Biochemist: How does an antibody grip a largely helical surface that mixes carboxylates, amides and greasy side chains? The target is a plasmid stabilization system protein from Macrococcus: MEIKRYKVTYLSTFYTDLSEIIEYFQNDLRNNLAAEKFLDDVENAVLKRSKTPLILPPVYINTTLDLCFFRIIVSNYSIYYVVNNDNIEFRRIIHNKRDINTSQL

The starting Fv is: VH: EVQLLESGGGLVQPGGSLRLSCAASGFTSGLRPMSWVRQAPGKGLEWVSSIVRIKGKTYYADSVKGRFTISRDNSKNTLYLQMNSLRAEDTAVYYCARLNLGDSGSNPILSVWGQGTTVTVSS VL: QAVLTQPASLSASPGASASLTCTLRSGFNVGGYFIYWYQQKPGSPPQYLLRYASDSLKQQGSGVPSRFSGSKDASANAGILLISGLQSEDEADYYCMINDNSRWVFGGGTKLTVL

A model of the two together, with the target as the first chain:
Amino acid sequence: MEIKRYKVTYLSTFYTDLSEIIEYFQNDLRNNLAAEKFLDDVENAVLKRSKTPLILPPVYINTTLDLCFFRIIVSNYSIYYVVNNDNIEFRRIIHNKRDINTSQL
Amino acid sequence: EVQLLESGGGLVQPGGSLRLSCAASGFTSGLRPMSWVRQAPGKGLEWVSSIVRIKGKTYYADSVKGRFTISRDNSKNTLYLQMNSLRAEDTAVYYCARLNLGDSGSNPILSVWGQGTTVTVSS
Amino acid sequence: QAVLTQPASLSASPGASASLTCTLRSGFNVGGYFIYWYQQKPGSPPQYLLRYASDSLKQQGSGVPSRFSGSKDASANAGILLISGLQSEDEADYYCMINDNSRWVFGGGTKLTVL
Repeated sequence: MEIKRYKVTYLSTFYTDLSEIIEYFQNDLRNNLAAEKFLDDVENAVLKRSKTPLILPPVYINTTLDLCFFRIIVSNYSIYYVVNNDNIEFRRIIHNKRDINTSQL
Repeated sequence: EVQLLESGGGLVQPGGSLRLSCAASGFTSGLRPMSWVRQAPGKGLEWVSSIVRIKGKTYYADSVKGRFTISRDNSKNTLYLQMNSLRAEDTAVYYCARLNLGDSGSNPILSVWGQGTTVTVSS
Repeated sequence: QAVLTQPASLSASPGASASLTCTLRSGFNVGGYFIYWYQQKPGSPPQYLLRYASDSLKQQGSGVPSRFSGSKDASANAGILLISGLQSEDEADYYCMINDNSRWVFGGGTKLTVL
């Protein structure tokens, strides 16, 4: 029995979000260690969830667009992704206290 | 399995140019920067350059800034180092590497180094 | 500019322990960094051993024996690699490394000789 493998992809918005968070830790908080740890935690969380992307229910369903949004919580941030067949697409990393407009996902 | 393979080294005269390539297989670089590290004969390791997938940011050691350019072709999963205005002190084995890790037992994210390619700058 | 300084060489006997130091230049605090450690044998690329920030924030490389461990000496502003139960195959060059604001800094390396 083969274990299903998902192709991992990242939107440009995901990269932009991550870069802004890392720059915040490095420049505003002046905390190299926190920046490095956060990148570690994000990458590990993404790779771990990519093995079983449907293990938790979606946190938002847009029936008009036929999209299910899933979430991984890492520290004070949430990673949002969708699953299309054998592809998992990481779309955003957003601070947990931020109000979410789903059009922004 | 993750593998990195460098190529493009050789003998070049001072002031010359070379382009090194690093073909990656088994992974798509994840979120971590990819780097070039060099080692002159009988000397220690020296970080040369890194490229981050995020916004294509590039970083250079002061010793190579303005002369070397790091780039990446995502369609070929290949990292490049364009080396211009070469000097004798650039003589080294050049490694392609992913330097930092988050390794948990379930996510084998390892530091990966290529076998190196030799650049000799001599008249 | 961050700088890491390592002694050029160190000798120790089989079965003993070796303590390899990696001193960060004054003006930088070792407490704010992961200290990465690499082993290099002649003719081979470096191999990752471990990284250490604190006892609660550390990571051993896959397949690296537990007799390799990391620590810090805050009073010396240094990272430390401890190799216990030295074996002949531990004879190698050892490098420390940090990331300082997206730039990587290597120490000069220590040649460990196992006599």

Structural biologist: Every structure and outcome here is predicted rather than measured. H: and L: mark the antibody's heavy and light chains, target residues have no prefix, and numbering runs sequentially along each chain.

Biochemist: What does H:L31R do?

Structural biologist: H:Leu31, in CDR-H1, nestles against Tyr10, Phe14, Leu18 and Glu43. With arginine, predicted affinity decreases sharply, and no reliable pose emerges. This mostly hydrophobic patch probably accommodates a charge poorly.

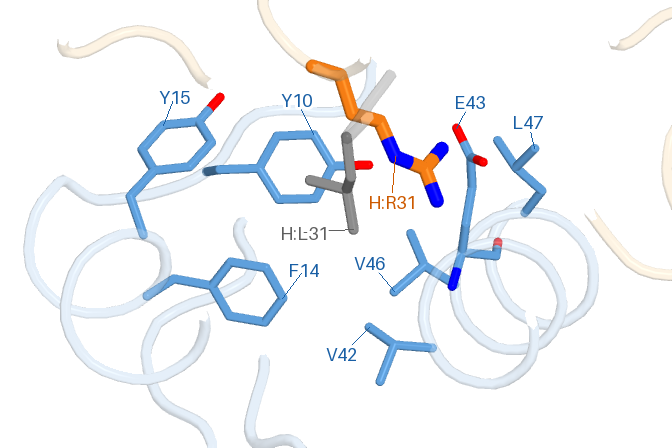
H:L31R near Tyr10, Phe14 and Glu43, with the old side chain gray, the new one orange and target residues blue. These views use one predicted model apiece and draw its polar contacts as dashes; the text follows the consensus of the predictions, so the two can differ.

Biochemist: And L:F34L, in CDR-L1?

Structural biologist: L:Phe34 rests on Leu33 and Glu36. The calculation strongly disfavors leucine and cannot place the antibody confidently. A smaller, branched side chain may not replace the ring's broad face.

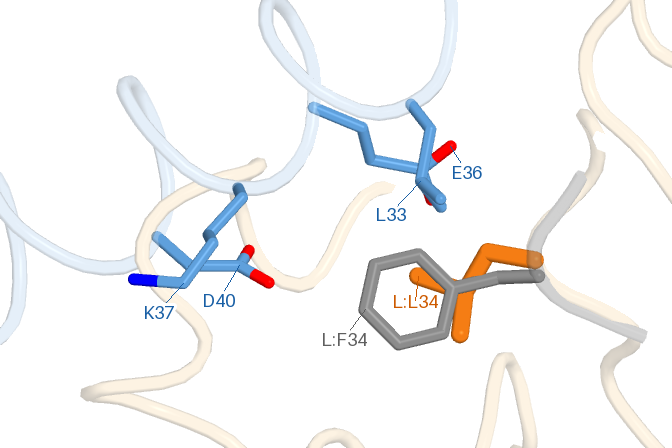
L:F34L beside Leu33 and Glu36.

Biochemist: What about L:D100H, in CDR-L3?

Structural biologist: L:Asp100 hydrogen-bonds to Asn32. The modelled interaction gets stronger, making this the best design so far. Histidine keeps that bond, so the contacts don't explain the gain; shedding negative charge near an acidic surface might.

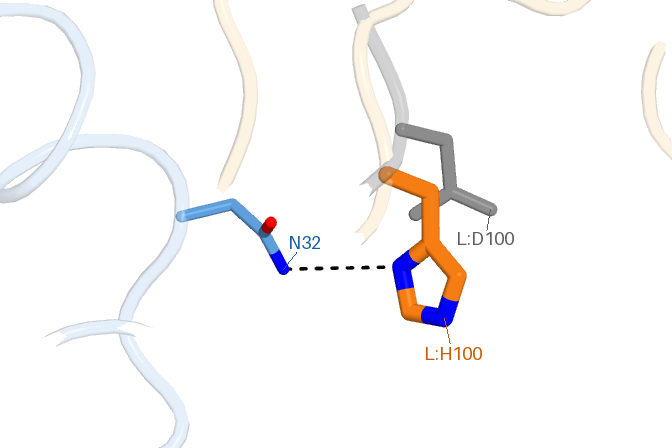
L:D100H beside Asn32.

Biochemist: Suppose that design takes H:R32H/L:R51S.

Structural biologist: H:Arg32 touches Leu39 and forms salt bridges with Asp40 and Glu43, while the framework residue L:Arg51 also pairs with Asp40. Predicted affinity decreases steeply, leaving no dependable pose. Lost charge pairing is the likely cause, though neither mutation is isolated.

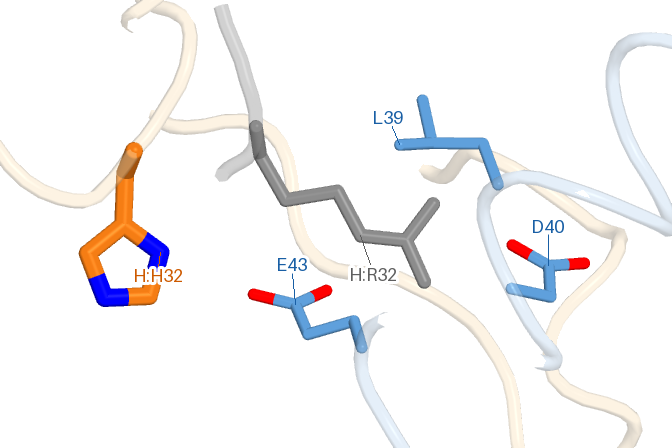
H:R32H with Leu39, Asp40 and Glu43.

Biochemist: How does H:S29V/L:N101L fare?

Structural biologist: H:Ser29 grazes Tyr10, and L:Asn101 has a backbone hydrogen bond with Asn32. The modelled interaction gets much weaker, and the pose is uncertain. Either position may need a polar side chain.

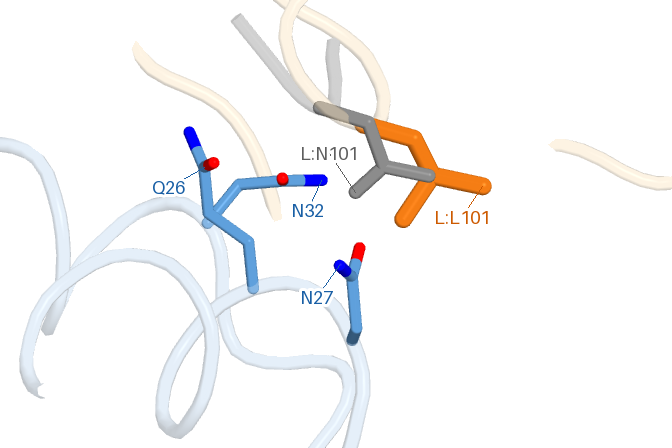
L:N101L near Gln26, Asn27 and Asn32.

Biochemist: And H:G105L, in CDR-H3?

Structural biologist: H:Gly105 has no consistent target contact. Predicted affinity is essentially unchanged, so glycine stays. Leucine finds no steady partner either. Elsewhere, a new hydrogen bond from L:Asn99 to Glu36 may offset the lost salt bridge between H:Arg98 and Glu43.

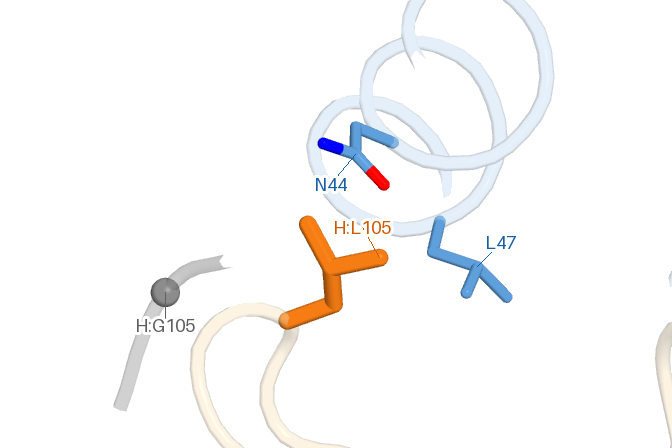
H:G105L with Asn44 and Leu47.

Biochemist: What happens with L:S102L?

Structural biologist: L:Ser102 hydrogen-bonds to Gln26. The variant is disfavored by the calculation. Leucine only brushes Gln26, and the backbone bond between L:Asn101 and Asn32 disappears, suggesting that the small hydroxyl helps seat CDR-L3.

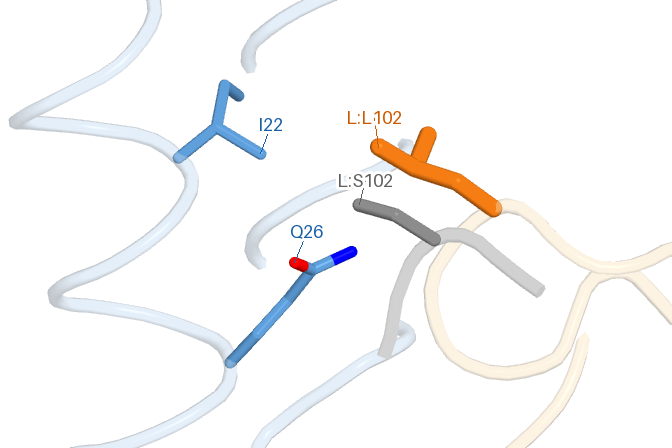
L:S102L near Ile22 and Gln26.

Biochemist: What about H:R32H/H:D103E?

Structural biologist: H:Arg32 pairs with Asp40 and Glu43, and H:Asp103 has a backbone hydrogen bond with Asn44. Predicted affinity decreases greatly, with no trustworthy pose. Both variants containing H:R32H suffer, plausibly because histidine is shorter and mostly neutral, but each carries another mutation.

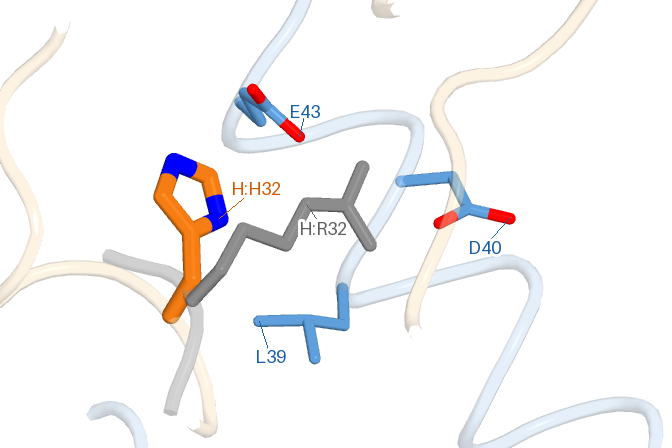
H:R32H beside Leu39, Asp40 and Glu43.

Biochemist: And H:K55I/H:D103E?

Structural biologist: In the best design so far, H:Lys55 of CDR-H2 has no stable contact, while H:Asp103 has its bond with Asn44. The modelled interaction gets much stronger, and both mutations carry forward. H:Ile55 lies against Tyr15, and H:Glu103 against Asn44. L:Arg51 gains a salt bridge to Glu36 and L:Asn101 a hydrogen bond to Asn32, although H:Arg53 loses one to Tyr15. Covering that aromatic ring with isoleucine may help, but the credit cannot be divided.

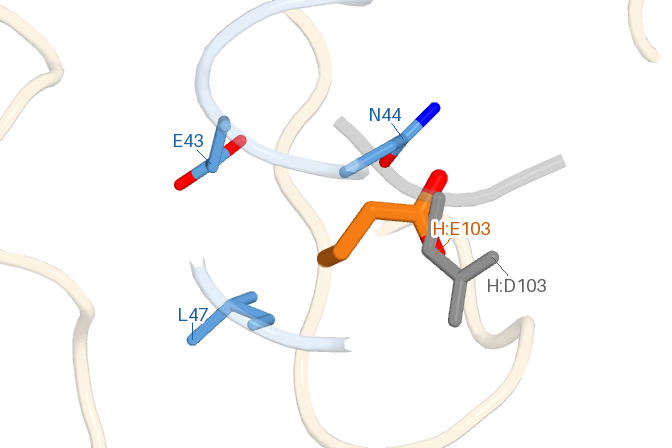
H:D103E near Glu43, Asn44 and Leu47.

Biochemist: What does L:R51N do on that background?

Structural biologist: L:Arg51 now bridges Glu36 and Asp40. Asparagine is heavily disfavored by the calculation, which settles on no clear pose. A short, neutral amide presumably lacks the reach and charge to hold those carboxylates.

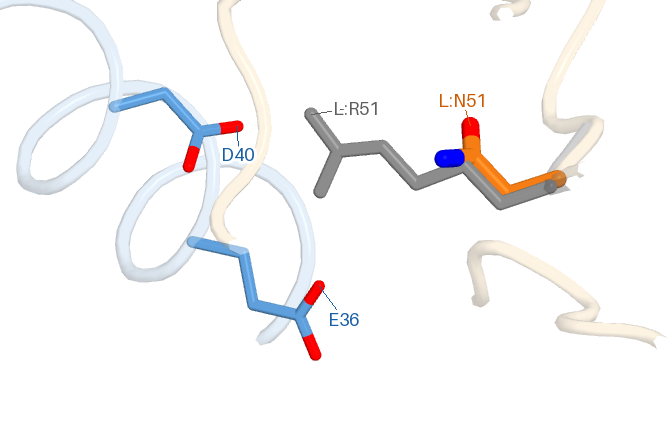
L:R51N with Glu36 and Asp40.

Biochemist: How about L:F34Y/L:H100D?

Structural biologist: L:Phe34 sits against Leu33 and Glu36, while L:His100 now only skims Asn32. Predicted affinity decreases. Both replacements keep those contacts, but others go, including a backbone hydrogen bond between L:Gly32 and Leu33. Aspartate was already the poorer choice at this position, so tyrosine is not necessarily responsible.

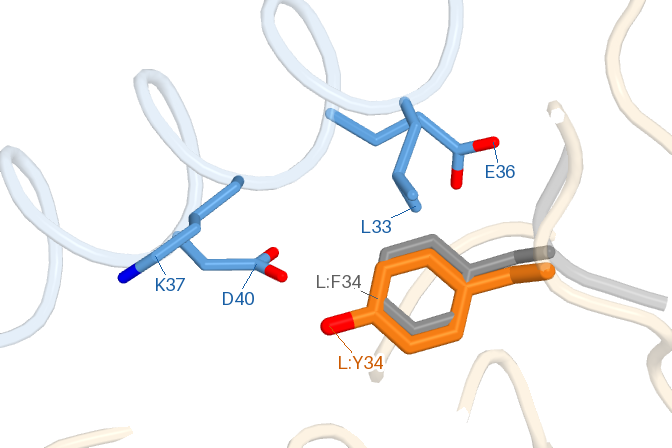
L:F34Y near Leu33, Glu36 and Lys37.

Biochemist: And H:G105L, on the best design so far?

Structural biologist: Here H:Gly105 makes glancing contact with Lys51. Predicted affinity increases, and the mutation is kept. Leucine leans on Lys48, H:Leu101 gains contact with Glu43 and Asn44, and H:Gly30 adds a backbone hydrogen bond to Tyr15. These apparently outweigh losses that include the H:Arg98 salt bridge to Glu43. Since this mutation was neutral earlier, the intervening changes may have repositioned the loop.

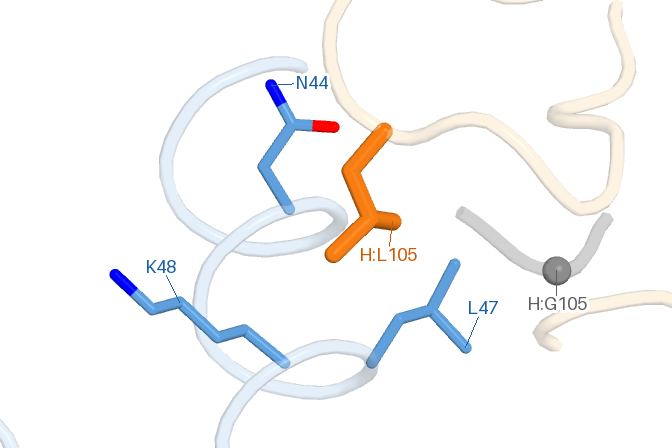
H:G105L with Asn44, Leu47 and Lys48.

Biochemist: What comes of H:I54L/L:H100S?

Structural biologist: H:Ile54 contacts Ser12 and Tyr15, and L:His100 lightly touches Asn32. The calculation strongly disfavors the pair and yields no convincing pose. Isoleucine's branching may fit Tyr15 better, or losing histidine may matter more than its slight contact suggests.

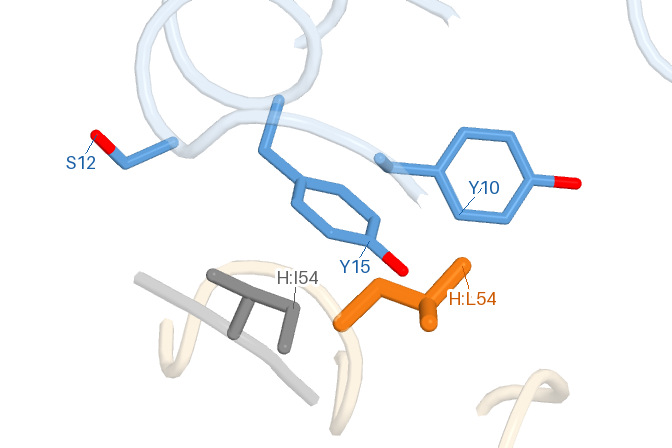
H:I54L near Tyr10, Ser12 and Tyr15.

Biochemist: And H:L31K?

Structural biologist: H:Leu31 is tucked among Tyr10, Phe14, Tyr15 and Glu43. The modelled interaction gets far weaker. Lysine retains only Tyr10, the antibody shifts, and H:Ser29 loses its hydrogen bonds to Tyr10 and Glu43. As with arginine, a charge seems ill suited to this aromatic patch, despite the nearby glutamate.

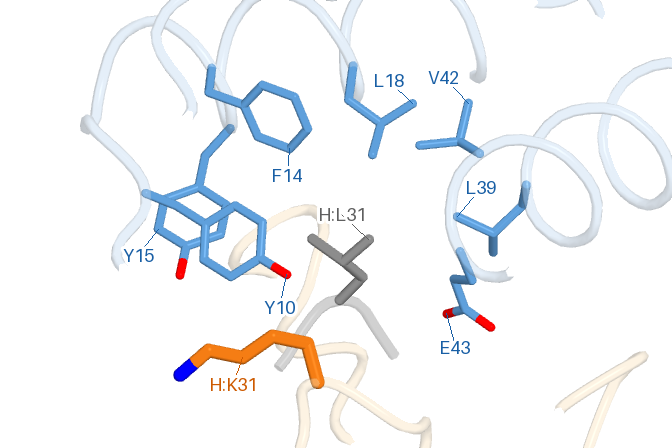
H:L31K among Tyr10, Phe14, Tyr15 and Glu43.

Biochemist: Which design ranks highest overall?

Structural biologist: The one carrying H:K55I/H:D103E/H:G105L/L:D100H, with a confidently modelled interface and predicted affinity far above the start: VH: EVQLLESGGGLVQPGGSLRLSCAASGFTSGLRPMSWVRQAPGKGLEWVSSIVRIIGKTYYADSVKGRFTISRDNSKNTLYLQMNSLRAEDTAVYYCARLNLGESLSNPILSVWGQGTTVTVSS VL: QAVLTQPASLSASPGASASLTCTLRSGFNVGGYFIYWYQQKPGSPPQYLLRYASDSLKQQGSGVPSRFSGSKDASANAGILLISGLQSEDEADYYCMINHNSRWVFGGGTKLTVL

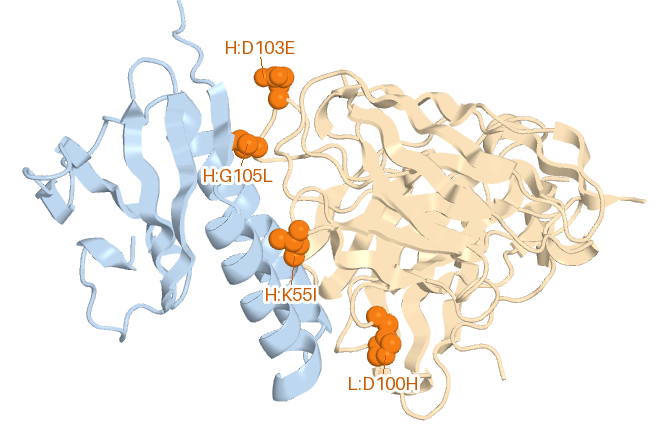
The final complex, with the target pale blue, the binder pale orange and side chains that differ from the start as orange spheres.

Biochemist: So what does this target want from a binder?

Structural biologist: The predictions favor hydrophobic side chains on its aromatic patch: H:Leu31 against Tyr10, Phe14 and Tyr15, with H:Ile54 and H:Ile55 also covering Tyr15. The acidic stretch of Glu36, Asp40 and Glu43 suits long, positive side chains, L:Arg51 and probably H:Arg32. Leu33 and Glu36 take the aromatic face of L:Phe34.

Around Gln26 and Asn32, the calculation prefers polar residues, notably L:Ser102, and L:His100 over aspartate. H:Leu105 adds packing against Lys48, though its benefit depends on the surrounding sequence. The predictions argue against putting charge in the aromatic patch, shortening the arginines, trading L:Phe34 for leucine, or making the polar tip of CDR-L3 greasy.